Student: The target is a thiamine-binding protein domain-containing protein from Actinomycetota.

Target sequence: MADITIEFTIEPFTDGAPGAHVTRAIEAVEALGISVEIGPFGSTVRVDETRAGEVLSALTTAAYANGATHVTIDTEKSASA

Starting minibinder: SRYIEAYERLSSRRQELVKDIAEEVIERVEEEGELSAEVMDEFSERFRRARIASASAVRMFVLELLQ

The two are predicted to dock like this:
Amino acid sequence: MADITIEFTIEPFTDGAPGAHVTRAIEAVEALGISVEIGPFGSTVRVDETRAGEVLSALTTAAYANGATHVTIDTEKSASA
Amino acid sequence: SRYIEAYERLSSRRQELVKDIAEEVIERVEEEGELSAEVMDEFSERFRRARIASASAVRMFVLELLQ
Repeated sequence: MADITIEFTIEPFTDGAPGAHVTRAIEAVEALGISVEIGPFGSTVRVDETRAGEVLSALTTAAYANGATHVTIDTEKSASA
Repeated sequence: SRYIEAYERLSSRRQELVKDIAEEVIERVEEEGELSAEVMDEFSERFRRARIASASAVRMFVLELLQ
């Protein structure tokens, strides 16, 4: 059950195709078997709370290893039914 | 409307940030009668400082709002 929404942006922002800091971060998260929804206002991941930490670690590590200067992350737990 | 739909999928917190800026853009265009390069530069910088989007994404979103 995916309880945690993670929204993130990775700077520098680029016009056109995303840079390596963005593509490598997304690839690192997807290597965990977790789908990334890519959008013009950032990217979104929905995961179970037991996996949220590994997502944050993967995206942050890959972003800064590949030229990111700033990573903004918002996490939120949705209400259970 | 790709960019409006993307805005609608944002969390409430990020929607509020984008909405505040978007309302101001619309007001400026209504007052000035056009969307000038100066207004676009101003609002693109505000989106960047809020860490929301690239200049290209802001431009496309603004154009969708005005149609």

All structures and binding effects here are computed predictions, untested by experiment.

The first variant is A37→E in the binder's helix 3, where the alanine has no steady contact with the target. Does it leave binding better or worse?

Tutor: Neither; predicted binding is about equal. The glutamate makes no lasting contact either, which probably explains why the added charge matters little. The starting design remains our baseline.

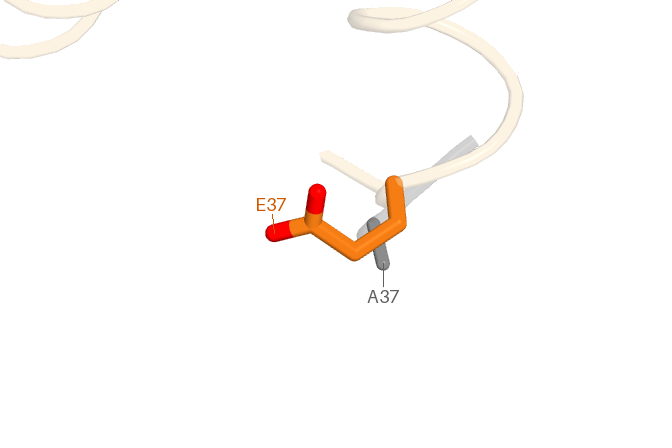
A37→E, with the old side chain gray and the new one orange; target residues are blue in close-ups, but none is near enough to appear here. The close-ups each come from a single predicted structure, whose polar contacts are dashed; the description keeps to bonds found in a majority of the models.

Student: The binder's loop residue R51 forms a salt bridge with target E11, hydrogen-bonds to H70, lies against both, and makes a backbone hydrogen bond to T9. Binder A57, in helix 4, touches target P40. Is a variant with R51→S and A57→M worse at binding than the baseline?

Tutor: Yes, it is predicted to be far worse, and we keep neither mutation. Its position on the target is too uncertain to show new contacts, and this pair alone cannot tell us which change is responsible.

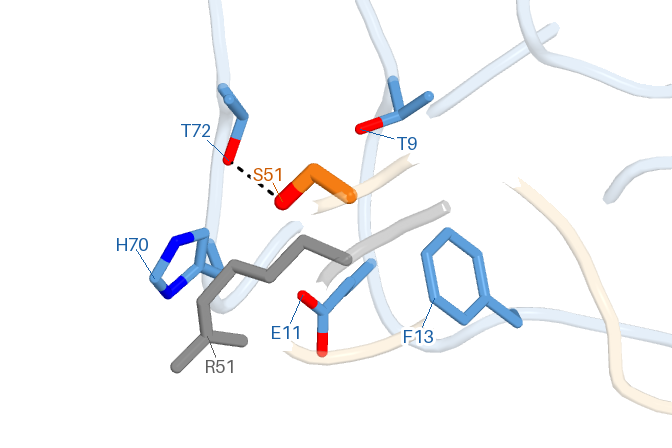
R51→S beside target T9, E11, F13, H70 and T72.

Student: Binder A6, in helix 1, rests against target P40 and F41, and binder L10, in the following loop, also meets F41. How would A6→S with L10→R change the interaction?

Tutor: They would be expected to weaken it, so the baseline stands. No reliable bound arrangement emerges. Polar and charged groups may be poor partners for those nonpolar rings, though the effects of the mutations cannot be separated.

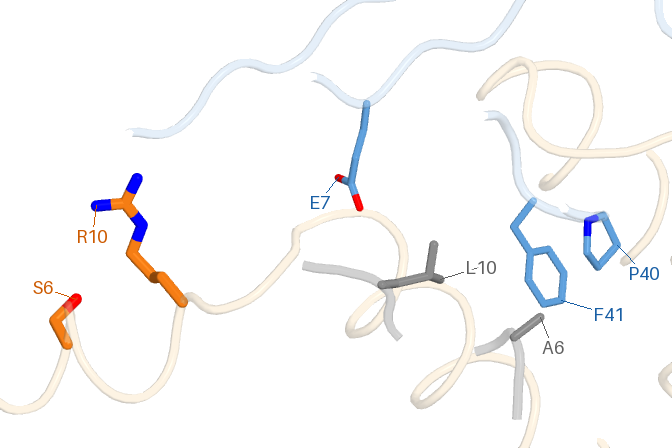
A6→S and L10→R, laid onto the earlier design's pose, with target E7, P40 and F41.

Student: The binder's loop residue A53 sits against target F41. Is the A53→G variant expected to keep, gain or lose binding?

Tutor: It is expected to gain binding, and becomes the baseline. Glycine only grazes target F13 and P40, while binder A57 now reaches F41. Space may be tight here, so removing the methyl group and freeing the backbone could let neighboring residues settle closer.

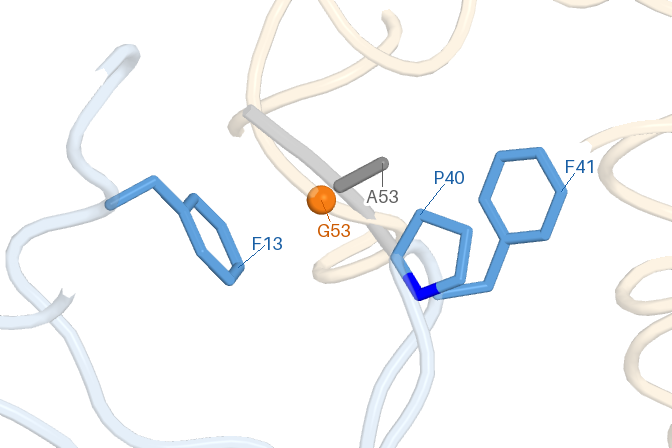
A53→G with target F13, P40 and F41.

Student: Binder S11, in the loop after helix 1, hydrogen-bonds to target E7 through both backbone and side chain. Could S11→K cost the binder some of its grip?

Tutor: Yes, the predicted grip loosens greatly, so serine stays. The variant cannot be placed on the target with confidence. Lysine might seem a natural partner for glutamate, but a short hydroxyl side chain probably fits E7 in a way that a larger one cannot.

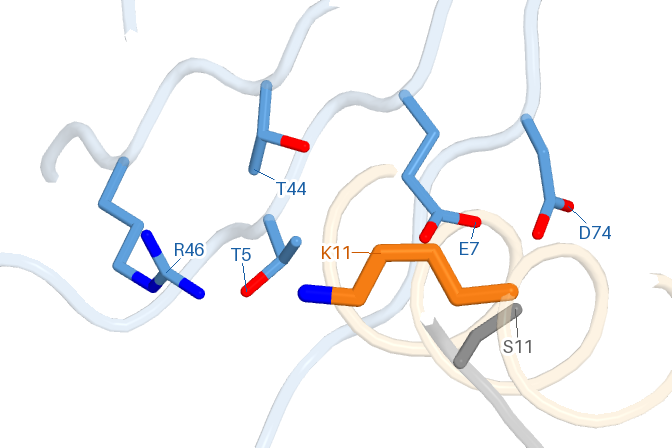
S11→K, superimposed on the earlier design's pose, with target T5, E7, T44, R46 and D74.

Student: In the current baseline, binder R51 lies against target E11, H70 and T72, with a salt bridge to E11. Does R51→A strengthen or weaken the complex?

Tutor: It weakens the modeled complex and is set aside. Alanine touches target T72 and makes a backbone hydrogen bond to T9, but the E11 and H70 contacts vanish, and binder S56 no longer rests against target D15. A likely cost is that a methyl group offers E11 no polar partner.

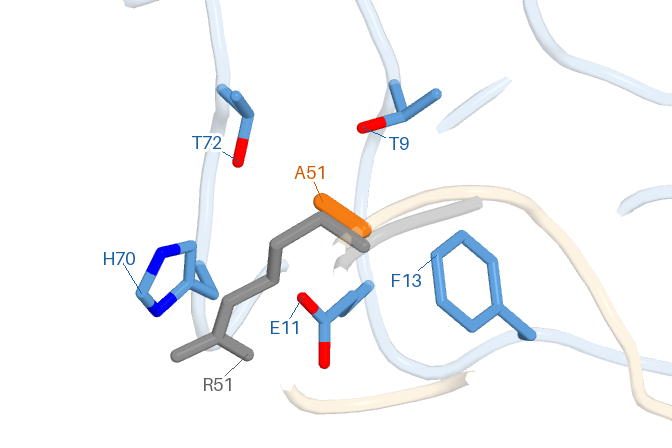
R51→A among target T9, E11, F13, H70 and T72.

Student: Neither V18 nor V25, in the binder's helix 2, steadily touches the target. Tell me whether V18→I with V25→M leaves binding better or worse than the baseline.

Tutor: Better, by prediction, and both are carried forward. I18 reaches target F41, while M25 has no stable target contact. Binder R51 loses touch with target T72, and binder A57 with F41. Isoleucine's extra carbon plausibly helps cover the aromatic ring, but neither mutation can be credited alone.

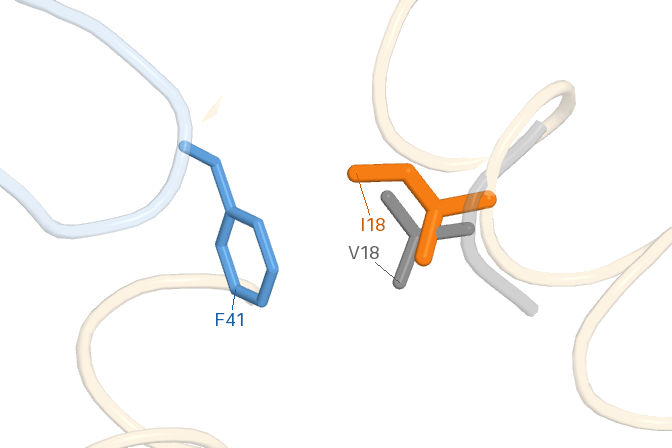
V18→I with target F41.

Student: Binder F61, in helix 4, also leans on target F41. Is the F61→L variant worse at binding than the baseline?

Tutor: Yes, it is computed to be worse, so phenylalanine stays. Leucine still meets F41, and binder A57 regains contact with that ring, but binder I52 loses it. The broad aromatic side chain may shape the pocket around F41 better than leucine does.

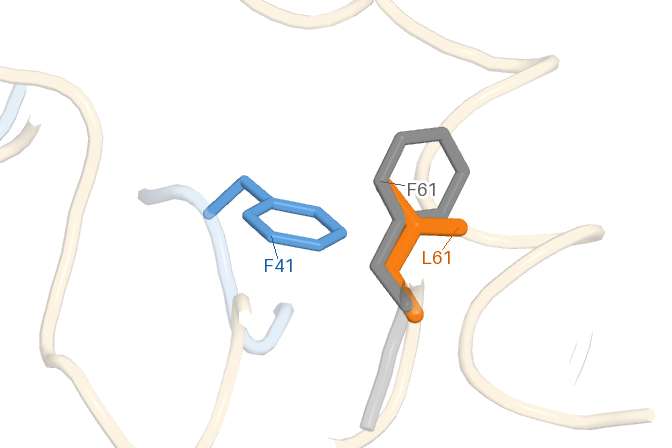
F61→L next to target F41.

Student: Binder R51 now contacts target E11 and H70, retaining its salt bridge to E11. How would R51→S alone change the interaction?

Tutor: It is predicted to strengthen it, giving a new baseline. Serine hydrogen-bonds to target E11 and nestles against T72. Taken with the alanine result, this suggests that a polar partner for E11 matters more than a positive charge. It also casts suspicion on A57→M in the earlier pair, although the surrounding binder has changed since then.

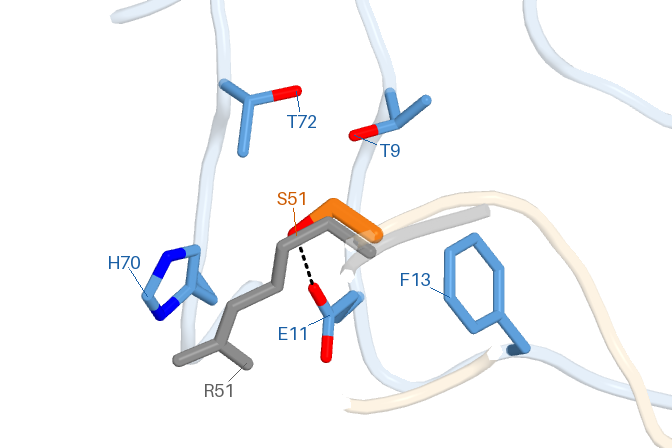
R51→S with target T9, E11, F13, H70 and T72.

Student: Next door in the binder's loop, I52 presses on target F41. Should we expect I52→L to keep, gain or lose binding?

Tutor: We should expect a gain, and leucine joins the baseline. It only brushes target F13, P40 and F41, but binder F47 and A57 both come into contact with F41. Moving the side chain's branch away from the backbone may let these neighbors close around the ring.

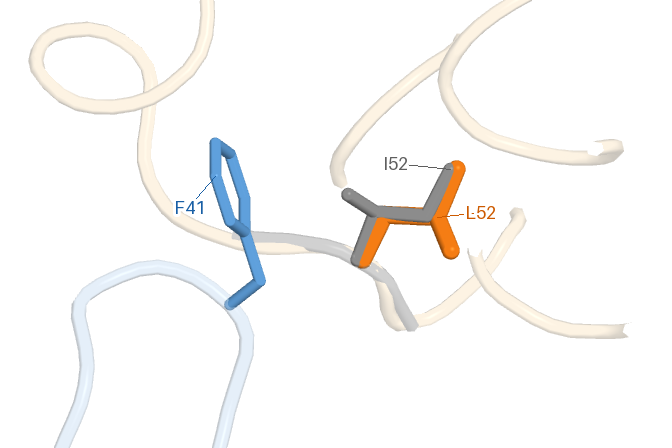
I52→L beside target F41.

Student: Binder A6 still touches target P40 and F41. Could A6→L cost the binder some grip?

Tutor: Yes, the modeled grip loosens sharply, and we keep alanine. Leucine retains P40 but loses F41, and binder S56 stops resting against target D15. Since leucine is also nonpolar, the likely problem is bulk that nudges the binder out of place.

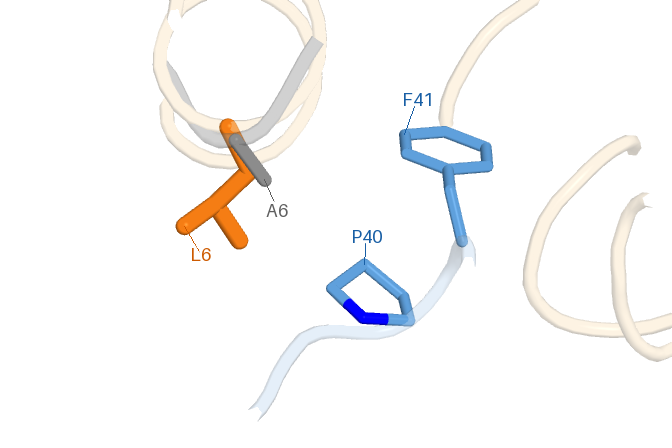
A6→L with target P40 and F41.

Student: Binder S11 hydrogen-bonds to target E7, while binder R48, in helix 3, lies along target F13. Does S11→H with R48→Y strengthen or weaken the complex?

Tutor: It weakens it greatly in the prediction, so neither is kept. Tyrosine still contacts F13. Histidine touches target T5 and preserves the backbone bond to E7, but the side-chain bond is gone. That fits the preference for serine suggested by S11→K, though R48→Y may contribute too.

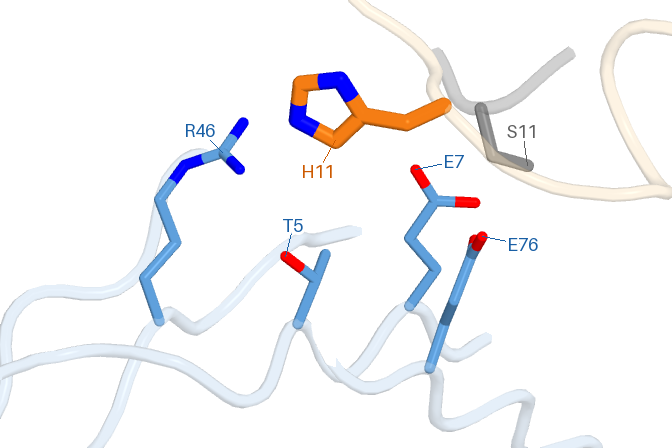
S11→H among target T5, E7, R46 and E76.

Student: Binder F47, in helix 3, contacts target F41, and binder G53 skims target F13 and P40. Tell me whether F47→L with G53→M leaves binding better or worse.

Tutor: Predicted binding is far worse, and the baseline holds. L47 has no steady target contact, and M53 only grazes target T9, F13 and F41. Binder L52 gains a backbone hydrogen bond to T9, and binder S54 takes over from R48 against F13. Hydrogen bonds disappear between binder R14 and the F41 backbone, and between binder S51 and target E11. Methionine may displace the loop, but losing the F47 ring could also matter.

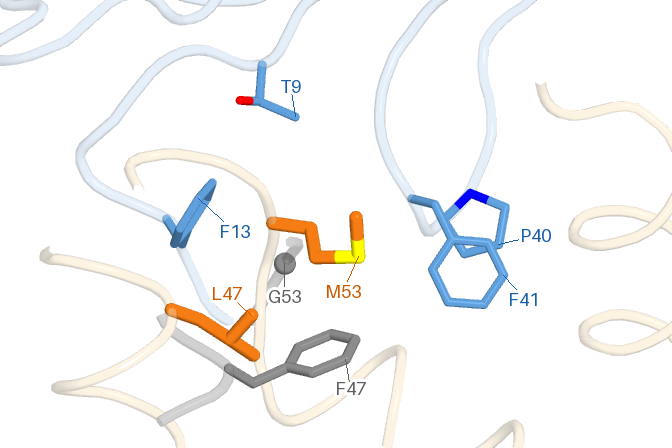
F47→L and G53→M with target T9, F13, P40 and F41.

Student: What about changing only binder G53, with its light touch on target F13 and P40? Is G53→V expected to keep, gain or lose binding?

Tutor: It is expected to lose a great deal, so glycine stays. Valine scarcely meets target F13 and F41. Binder L52 gains a backbone bond to target T9 and contact with T72, and binder S54 again replaces R48 against F13. Binder F47 loses F41, and binder S51 loses its bond to target E11. Adding a side chain here thus seems enough to rearrange the loop, consistent with glycine outperforming even alanine.

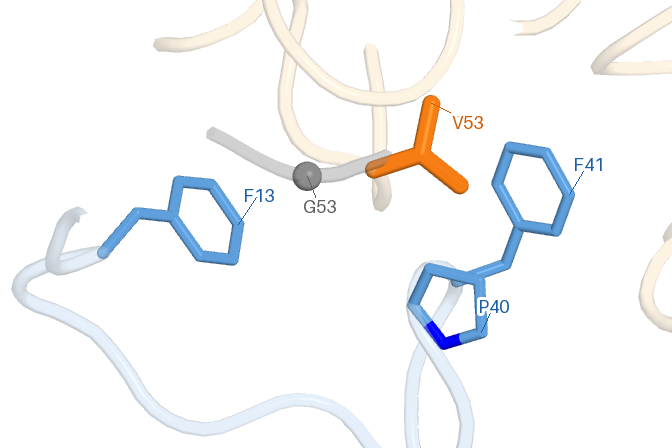
G53→V beside target F13, P40 and F41.

Student: Binder Y3, in helix 1, lies against target P40. Is the Y3→V variant worse at binding than the baseline?

Tutor: Yes, the prediction is worse, and tyrosine is retained. Valine touches target F41 instead of P40. Aromatic rings often stack well on proline, and a short, branched side chain probably cannot replace that surface.

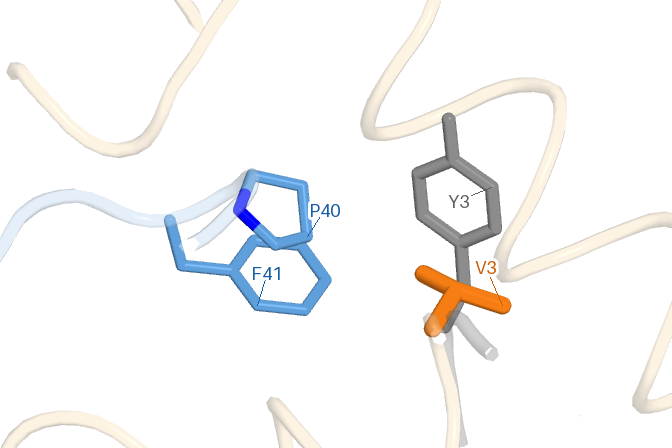
Y3→V with target P40 and F41.

Student: Binder R14, in helix 2, rests against target E7 and hydrogen-bonds to the backbone of F41. How would R14→K change the interaction?

Tutor: It likely wouldn't change it, going by the prediction, so arginine stays. Lysine preserves those contacts and also leans on F41. Either long, positively charged hydrogen-bond donor appears to serve.

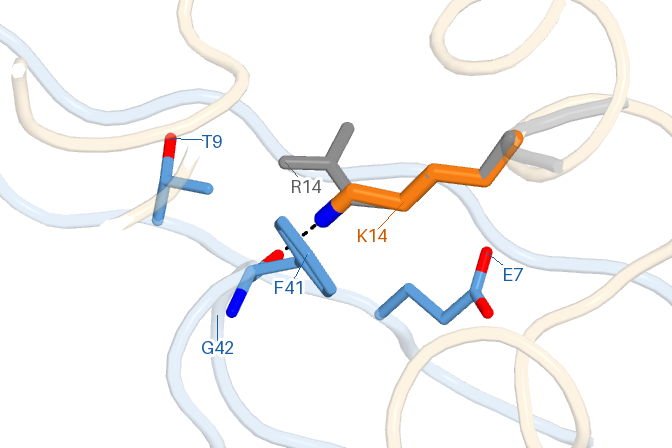
R14→K among target E7, T9, F41 and G42.

Student: Binder S56, in helix 4, touches target D15 and makes a backbone hydrogen bond to it. Is S56→M expected to keep, gain or lose binding?

Tutor: It is expected to keep it, leaving the baseline unchanged. Methionine makes the same contacts. The hydrogen bond uses the binder's backbone, which may explain why the side chain can change.

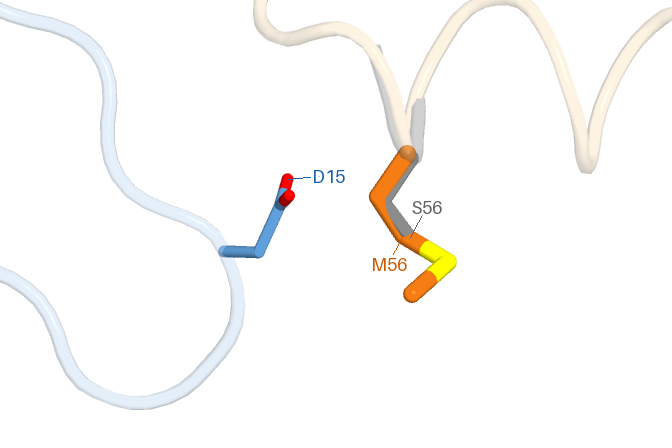
S56→M next to target D15.

Student: Which design comes out best overall?

Tutor: The one carrying V18→I, V25→M, R51→S, I52→L and A53→G. It is predicted to bind far better than the starting design, and its interface is modeled with confidence.

Final sequence: SRYIEAYERLSSRRQELIKDIAEEMIERVEEEGELSAEVMDEFSERFRRASLGSASAVRMFVLELLQ

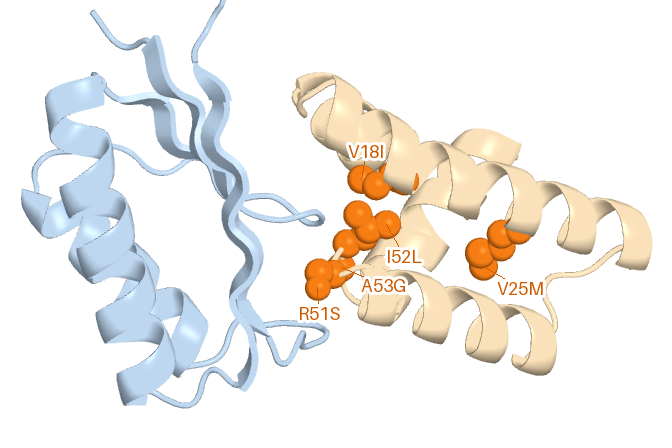
The whole final complex, with the target pale blue, the binder pale orange, and side chains that differ from the start as orange spheres.

Student: So what does this target want from a binder?

Tutor: The predictions favor a snug, largely nonpolar pocket around target P40 and F41. Binder Y3, A6 and A57 cover the proline, while A6, L10, I18, F47, A57 and F61 surround the phenylalanine. They favor aromatic rings at binder positions 3 and 61, a small alanine at 6, and leucine followed by glycine at 52 and 53, which seem to help by letting their neighbors fit.

Around that pocket, they favor serines at binder positions 11 and 51, hydrogen-bonding to target E7 and E11 respectively. Position 14 takes arginine or lysine to reach the F41 backbone, and positions 37 and 56 tolerate the mutations tried. Binder R9 and R13 form salt bridges with target E37 and D74, binder R48 covers target F13, and binder S54 bonds to target D15, though no variant isolates their value.

The predictions argue against bulk at binder positions 6, 11 and 53, against shrinking the aromatic side chains around P40 and F41, and against leaving target E11 without a polar partner.